User: The target is an archaeal histone: MVELPIAAVDRIIRKAGGQRVSENAAEELAEILEEKGLEIASEAAELSEHAGRKTVRDEDIRLADRRK

The starting antibody Fv, numbered sequentially along each chain: VH: QVQLQQSGAELMKPGASVKISCKATGYTFTRRDMAWVKQRPGHGLEWIGEIDPGNGYTNYNEKFKGKATFTADTSSNTAYMQLSSLTSEDSAVYYCARLSPSRRYMAYWGQGTTLTVSS VL: DIQMTQTTSSLSASLGDRVTISCRASQDISKYLNWYQQKPDGTVKLLIYYARILASGVPSRFSGSGSGTDYSLTISNLEQEDIATYFCQQRYGNTATFGGGTKLEIK

The two are predicted to dock like this:
């Protein structure tokens, strides 16, 4: 079960190559992106907690992404 | 919904070979790797390796090279592990487990197959 | 070859307790550390992946922490159904290794 809209992921693939996109291709990329997204989000949540905050901020996401 | 159904218990003699099956349902079989794990009585879990059913690529733990051989049948959505030249050290419960897209964790597990090797 | 050590092989606790199970890697594994629960009937399920992400359907009384070489699983408010053996497992690179397991019993 994917949280990301398949149509949005389909558009990403099309932007990268302009090729035809199967439904299975967009679903596969969506699952990969969600797994990567959870890793970044988990790092960012830990950074916010370390900073004594209960809100994840864009700076936490940016730092988590750099460290990945 | 994702289910991994393994073949039944096996009783084998030393020197024989056995093939354990793992039938997958609830997802597209060729899109995810299948891992195999060994557990002897009183021991922990040991990773044996995994297979990509889509292209047949295998990745074996060095300890099990020459002992275990993985195959996959995409027409029946079934992964197989063959164990050769059986000894009492091969007596264990064997699990199949479906890996995540990145192959970083084993999200779904089969029920286990008990193998007993005795004279 | 990355070795995973769970120094506590058996642990006894009371219902309602908070317990912590430790796992140490022989090298930095960059949080690619998972926790699995094996019930007495042999059923195995994923509890936590990437050190602290809860798997779907896992109660929130389970939590994971750690980085580098040192990781832990914490179970708050221990329940009868938590009787199980807990395994850590690394997947930093192309191979996987499990810790030796920690058997949790309720006294």
């Amino acid at each position: 079960m994917v949280e990301l809209p398949i149509a949005a992921v389909d558009r990403i693939i099309r932007k990268a190559g302009g090729q035809r996109v199967s439904e299975n291709a967009a679903e596969e990329l969506a699952e990969i992106l969600e797994e990567k997204g959870l890793e970044i989000a988990s790092e960012a949540a830990e950074l916010s907690e370390h900073a004594g905050r209960k809100t994840v901020r864009d700076e936490d996401i940016r730092l988590a992404d750099r460290r990945k | 919904q994702v289910q991994l159904q393994q073949s039944g218990a096996e009783l084998m003699k030393p020197g024989a070979s056995v093939k354990i099956s793992c039938k997958a349902t609830g997802y597209t079989f060729t899109r995810r790797d299948m891992a195999w794990v060994k557990q002897r009585p009183g021991h922990g879990l040991e990773w044996i390796g995994e297979i990509d059913p889509g292209n047949g690529y295998t990745n074996y733990n060095e300890k099990f090279k020459g002992k275990a051989t993985f195959t996959a049948d995409t027409s029946s959505n079934t992964a197989y592990m063959q164990l050769s030249s059986l000894t009492s050290e091969d007596s264990a419960v064997y699990y199949c487990a479906r890996l995540s897209p990145s192959r970083r964790y084993m999200a779904y597990w089969g029920q286990g197959t008990t193998l007993t090797v005795s004279s | 070859d990355i070795q995973m050590t769970q120094t506590t092989s058996s642990l006894s606790a009371s219902l309602g307790d908070r317990v912590t199970i430790s796992c140490r890697a022989s090298q930095d594994i960059s949080k690619y550390l998972n926790w699995y629960q094996q019930k007495p009937d042999g059923t195995v399920k994923l509890l936590i992946y990437y050190a602290r992400i809860l798997a779907s359907g896992v109660p929130s009384r389970f939590s994971g922490s750690g980085s580098g070489t040192d990781y832990s699983l914490t179970i708050s408010n221990l329940e009868q159904e938590d009787i199980a053996t807990y395994f850590c497992q690394q997947r930093y690179g192309n191979t996987a290794t499990f810790g030796g397991g920690t058997k949790l019993e309720i006294k």

Reply: Every structure and outcome here is predicted rather than measured.

User: The first step is VL Y49F, at a framework tyrosine that grazes target Leu38. What happens?

Reply: It ranks better and becomes the reference, the design that further changes build on and are compared with. Phenylalanine also just grazes Leu38, so the contacts don't explain the gain.

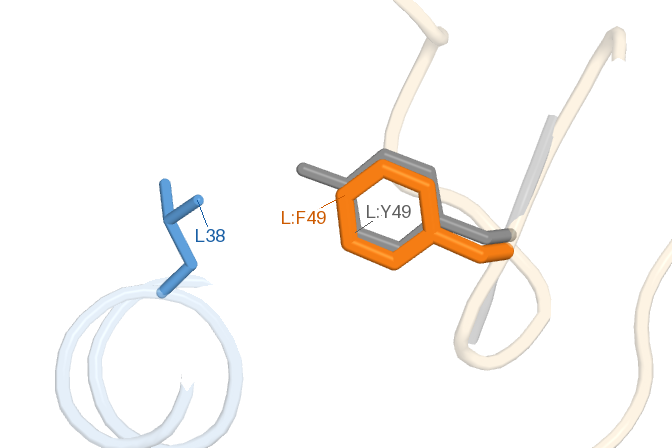
VL Y49F beside target Leu38, with the old side chain gray, the new one orange and the target blue. The close-ups each come from a single predicted structure, whose polar contacts are dashed; the text counts only contacts that most of the models share.

User: What about VH Y105R with VL Y50K? VH Tyr105 brushes target Glu35, and VL Tyr50 rests against target Glu39.

Reply: The calculation strongly disfavors the pair and finds no reliable binding arrangement. One or both rings may provide a fit that flexible, positive side chains cannot.

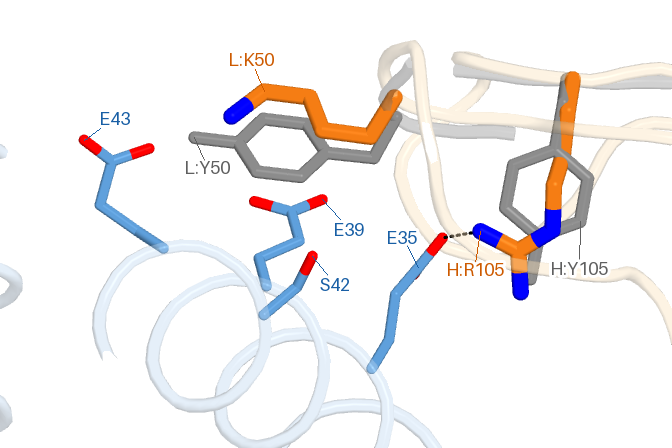
VH Y105R and VL Y50K near target Glu35, Glu39, Ser42 and Glu43.

User: And VL I53F? The isoleucine sits against target Leu38 and Ser42.

Reply: That ranks far worse. The complex becomes uncertain, perhaps because the ring is too bulky for this spot.

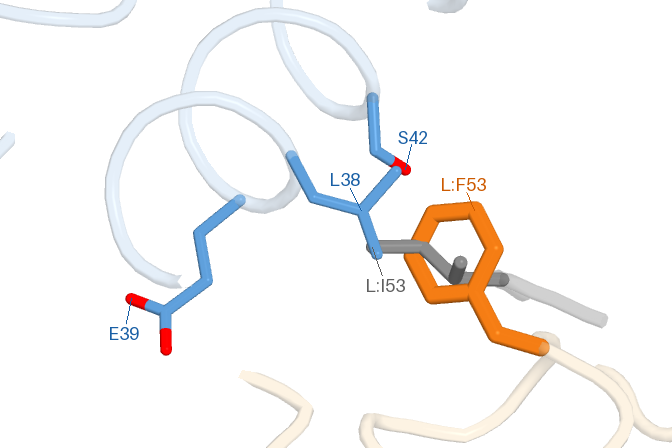
VL I53F near target Leu38, Glu39 and Ser42.

User: Neither VH Asp33 nor VH Gly54 touches the target consistently. How do D33N and G54S fare together?

Reply: They are favored, and both join the reference. Neither new residue makes a lasting target contact, leaving the gain unexplained.

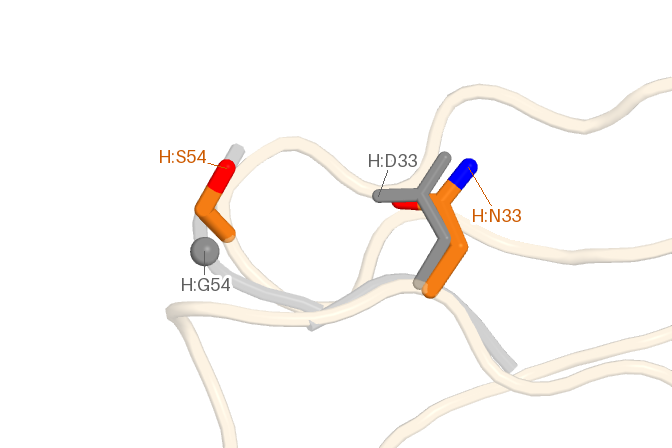
VH D33N and G54S, with no target residue close enough to draw.

User: VL Tyr32 hydrogen-bonds to target Glu39 and Lys68. What does Y32D do?

Reply: It ranks much worse. Aspartate loses both bonds, and VL Lys31 and Tyr50 lose contacts with target Glu43, although VH Arg104 gains a salt bridge to Glu39. A short, negative side chain probably suits this acidic surface poorly.

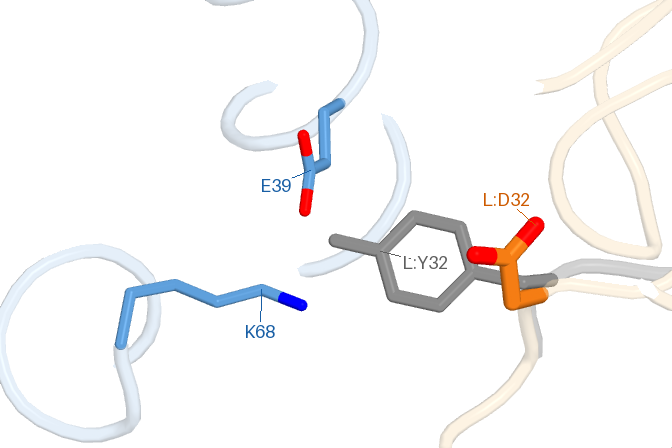
VL Y32D near target Glu39 and Lys68.

User: Suppose that tyrosine changes through VL Y32M, alongside VL Y50F? Tyr50 lies against target Glu39 and Glu43, hydrogen-bonding to the latter.

Reply: This step is disfavored. Methionine only skims Glu39, while phenylalanine lies against target Glu35 and Glu39 without the Glu43 bond. Losing the hydroxyls may be the cost, though their shares can't be separated.

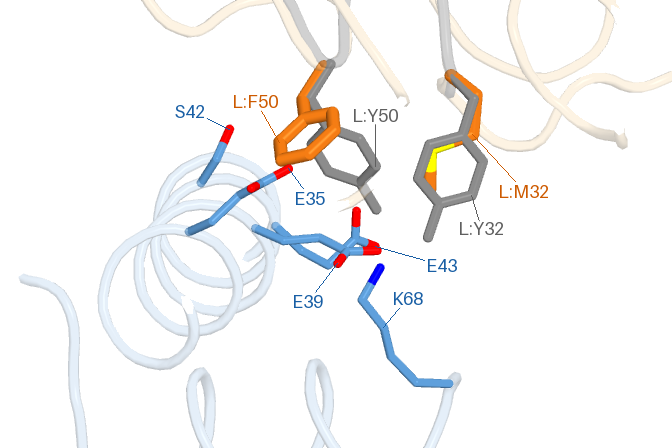
VL Y32M and Y50F near target Glu35, Glu39, Glu43 and Lys68.

User: How about VL K31G? The lysine leans on target Glu43 and forms salt bridges with it and Glu46.

Reply: The design ranks far worse. Glycine holds no contact, and VL Tyr50 and Arg52 lose hydrogen bonds too. The lysine likely supplies a matching charge while steadying its neighbors.

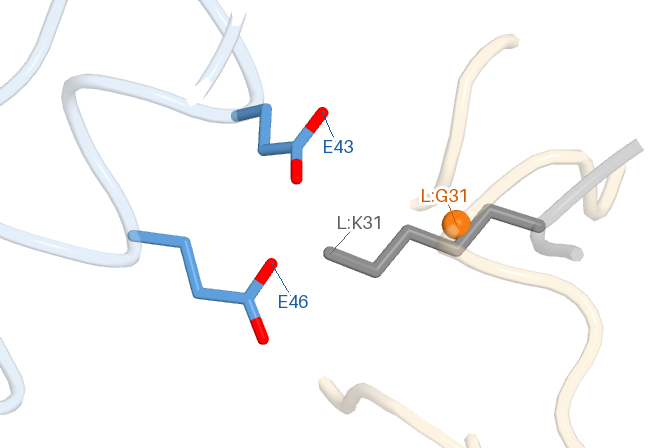
VL K31G near target Glu43 and Glu46.

User: VL Arg52 hydrogen-bonds to the target's Ser42 backbone, lies along Glu46 and forms a salt bridge with Glu49. What about R52Y?

Reply: It is heavily disfavored. Tyrosine touches and hydrogen-bonds to Glu46, but the Ser42 and Glu49 links vanish, as do several VL contacts with target Glu43. A neutral ring seems a poor substitute for arginine's charged tip.

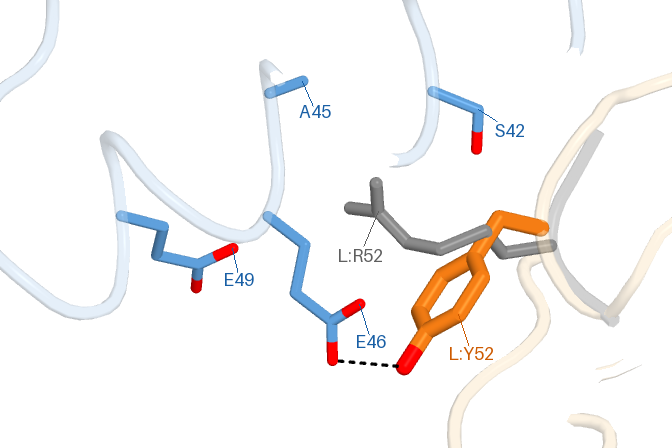
VL R52Y near target Ser42, Glu46 and Glu49.

User: And VH R31K with R32E? Both arginines form salt bridges with target Glu28 and Glu31. VH Arg31 also pairs with target Glu27 and rests against Glu27 and Glu28.

Reply: Together they rank far worse. Lysine keeps bridges to Glu27 and Glu31, while the new glutamate sits close to Glu31. Repulsion there is a plausible cause, though that change isn't tested alone.

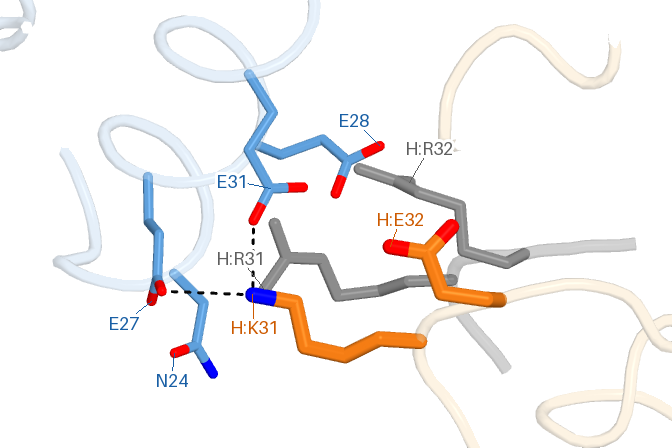
VH R31K and R32E near target Glu27, Glu28 and Glu31.

User: What of VH S102A with VL R52K? The serine hydrogen-bonds to target Glu35 through both backbone and side chain, and the arginine engages target Ser42, Glu46 and Glu49.

Reply: The calculation disfavors them. Alanine touches Glu35 and keeps the backbone bond, but lysine merely brushes Ser42 and Glu46. Lost polar contacts at either site could be responsible.

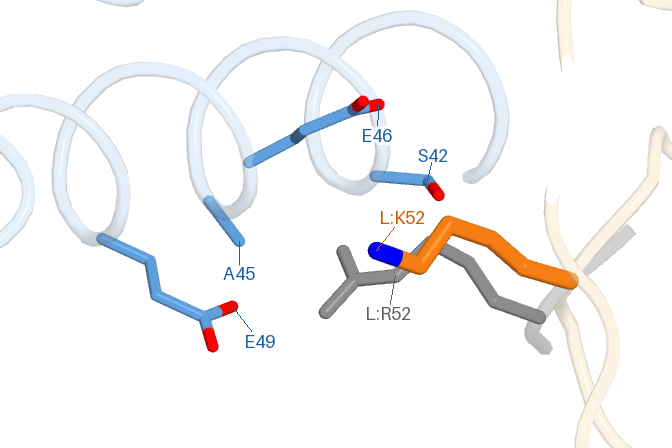
VL R52K near target Ser42, Glu46 and Glu49.

User: Take VH R31K with S102T, where the arginine pairs with target Glu27, Glu28 and Glu31, and the serine bonds to Glu35. How does that compare?

Reply: It ranks about level, so the reference stays. Lysine bridges to Glu28 and Glu31, and threonine keeps both Glu35 bonds while adding packing. Conserving the charge and the hydroxyl appears sufficient.

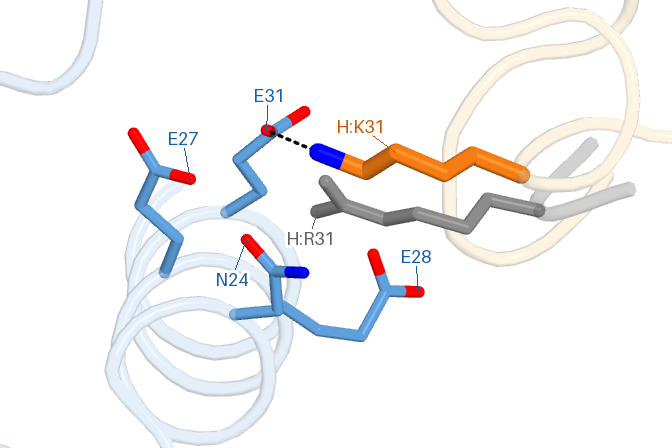
VH R31K near target Glu27, Glu28 and Glu31.

User: What about VL K31G with Y32R? The lysine pairs with target Glu43 and Glu46, and the tyrosine bonds to target Glu39 and Lys68.

Reply: This ranks much worse, with no dependable placement on the histone. K31G was already costly alone, and a positive charge next door apparently cannot compensate.

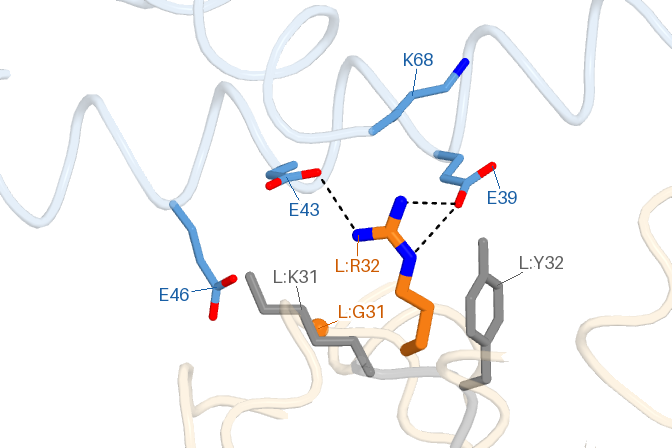
VL K31G and Y32R near target Glu39, Glu43, Glu46 and Lys68.

User: And VL Y32G alone, at that same partner of target Glu39 and Lys68?

Reply: It is strongly disfavored. Glycine makes no stable contact, though VH Arg104 again picks up Glu39. This suggests that losing tyrosine matters even without adding negative charge.

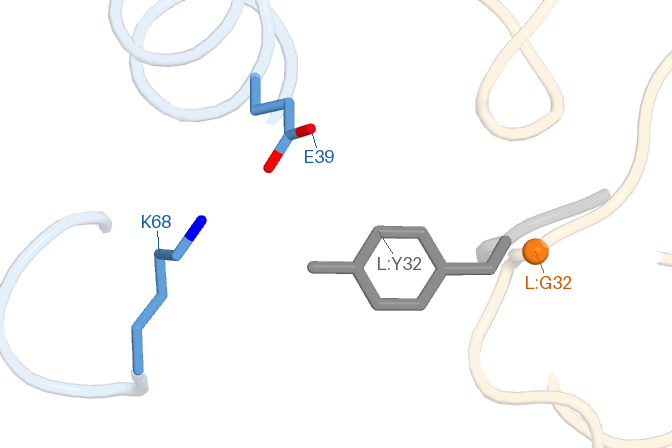
VL Y32G near target Glu39 and Lys68.

User: How do VH S102V and Y105F fare? In the reference, both old side chains hydrogen-bond to target Glu35, and the tyrosine also presses against it.

Reply: The pair ranks better and becomes the reference. Valine keeps the backbone bond to Glu35 and nestles against target Ile32, Glu35 and Lys36, while phenylalanine stays against Glu35. VH Arg103 gains a backbone bond to Glu35 and a salt bridge to target Glu39, though it nears the target's positive Lys68. The added contacts probably outweigh the lost hydroxyls, but neither change can take sole credit.

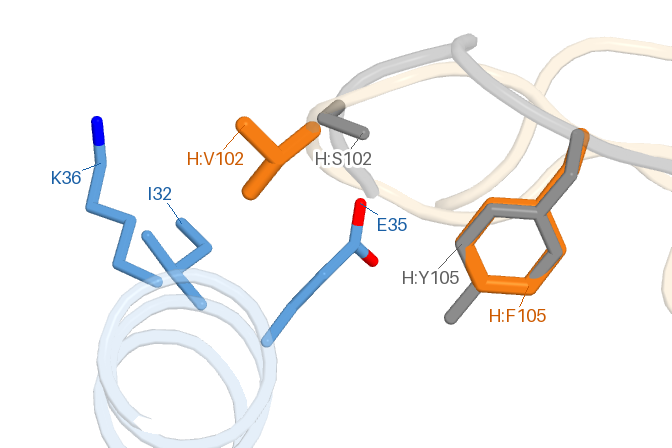
VH S102V and Y105F near target Ile32, Glu35 and Lys36.

User: What about VH R31D with S100L? The arginine bridges to target Glu27, Glu28 and Glu31, and the serine hydrogen-bonds to Glu35.

Reply: They rank far worse, and no convincing complex emerges. Aspartate may repel the glutamates, while leucine adds bulk and cannot make serine's bond.

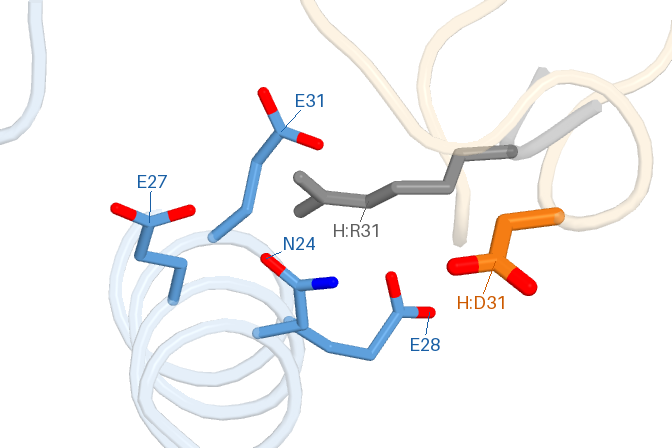
VH R31D near target Glu27, Glu28 and Glu31.

User: And VH S100K with V102G? That serine bonds to target Glu35, and the valine touches Ile32, Glu35 and Lys36.

Reply: The calculation sharply disfavors this step. Lysine only grazes target Glu31, glycine hardly reaches Glu35, and VH Pro101 shifts from Glu35 to Glu31. The loop probably needs a close fit more than extra charge.

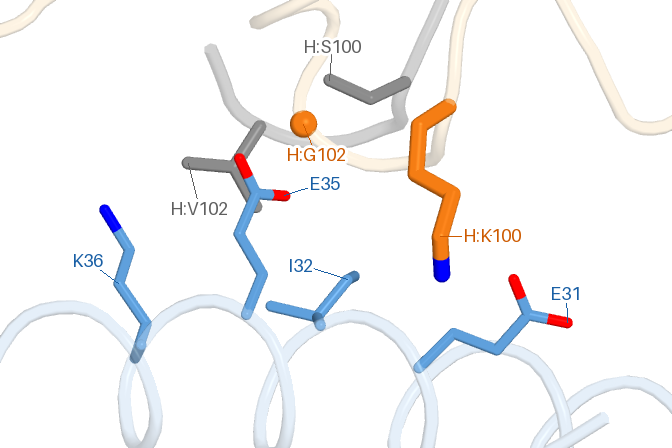
VH S100K and V102G near target Glu31, Ile32, Glu35 and Lys36.

User: What happens with VH F105Y and VL R52K? The phenylalanine rests on target Glu35, and the arginine holds target Ser42, Glu46 and Glu49.

Reply: The result ranks worse. Tyrosine touches Glu35 without regaining its hydrogen bond. Lysine bridges to Glu46 and Glu49 but lacks the Ser42 backbone bond, hinting that charge alone is insufficient, although R52K is never tested by itself.

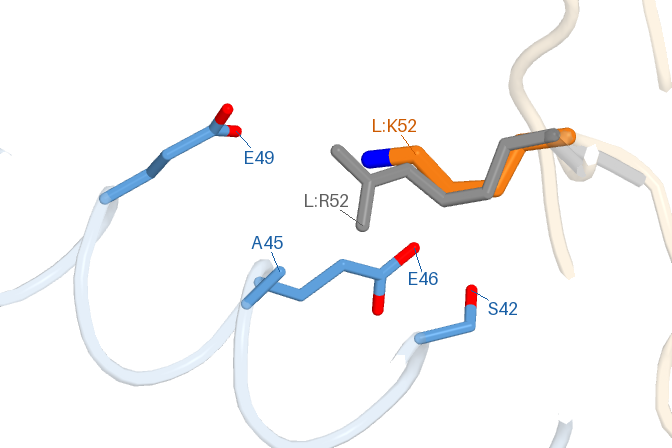
VL R52K near target Ser42, Glu46 and Glu49.

User: Which design ranks best overall?

Reply: The one carrying VL Y49F and VH D33N, G54S, S102V and Y105F. It ranks far better than the start, with a confidently predicted interface: VH: QVQLQQSGAELMKPGASVKISCKATGYTFTRRNMAWVKQRPGHGLEWIGEIDPSNGYTNYNEKFKGKATFTADTSSNTAYMQLSSLTSEDSAVYYCARLSPVRRFMAYWGQGTTLTVSS VL: DIQMTQTTSSLSASLGDRVTISCRASQDISKYLNWYQQKPDGTVKLLIFYARILASGVPSRFSGSGSGTDYSLTISNLEQEDIATYFCQQRYGNTATFGGGTKLEIK

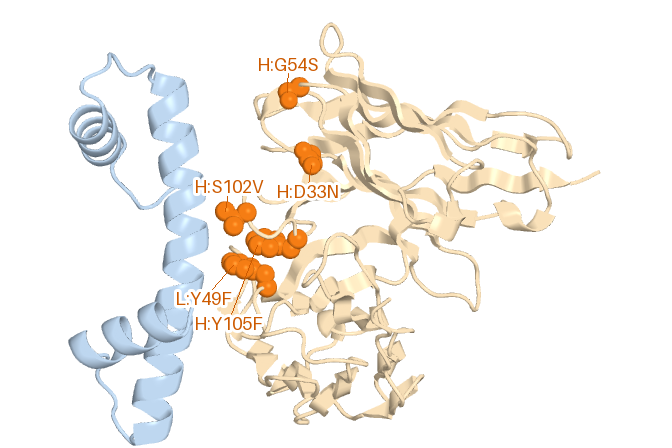
The final complex, with the target pale blue, the binder pale orange and changed side chains as orange spheres.

User: So what does this target want from a binder?

Reply: The predictions favor positive side chains along its acidic helical face. VH Arg31 and Arg32 meet the target's Glu27, Glu28 and Glu31 cluster, while VL Lys31 and Arg52 cover target Glu43, Glu46 and Glu49. Lysine seems tolerable at VH 31, whereas arginine looks preferable at VL 52.

Around target Glu35, they favor a snug VH loop: small, polar Ser100, nonpolar Pro101, Val102 and Phe105, and Arg103 reaching target Glu39. In VL, they favor hydrogen-bonding tyrosines at 32 and 50, with Phe49 and Ile53 against target Leu38.

They argue against acidic residues facing the glutamates, glycine in place of contacting side chains, a bulky ring at VL 53, and trading interface tyrosines for positive charge.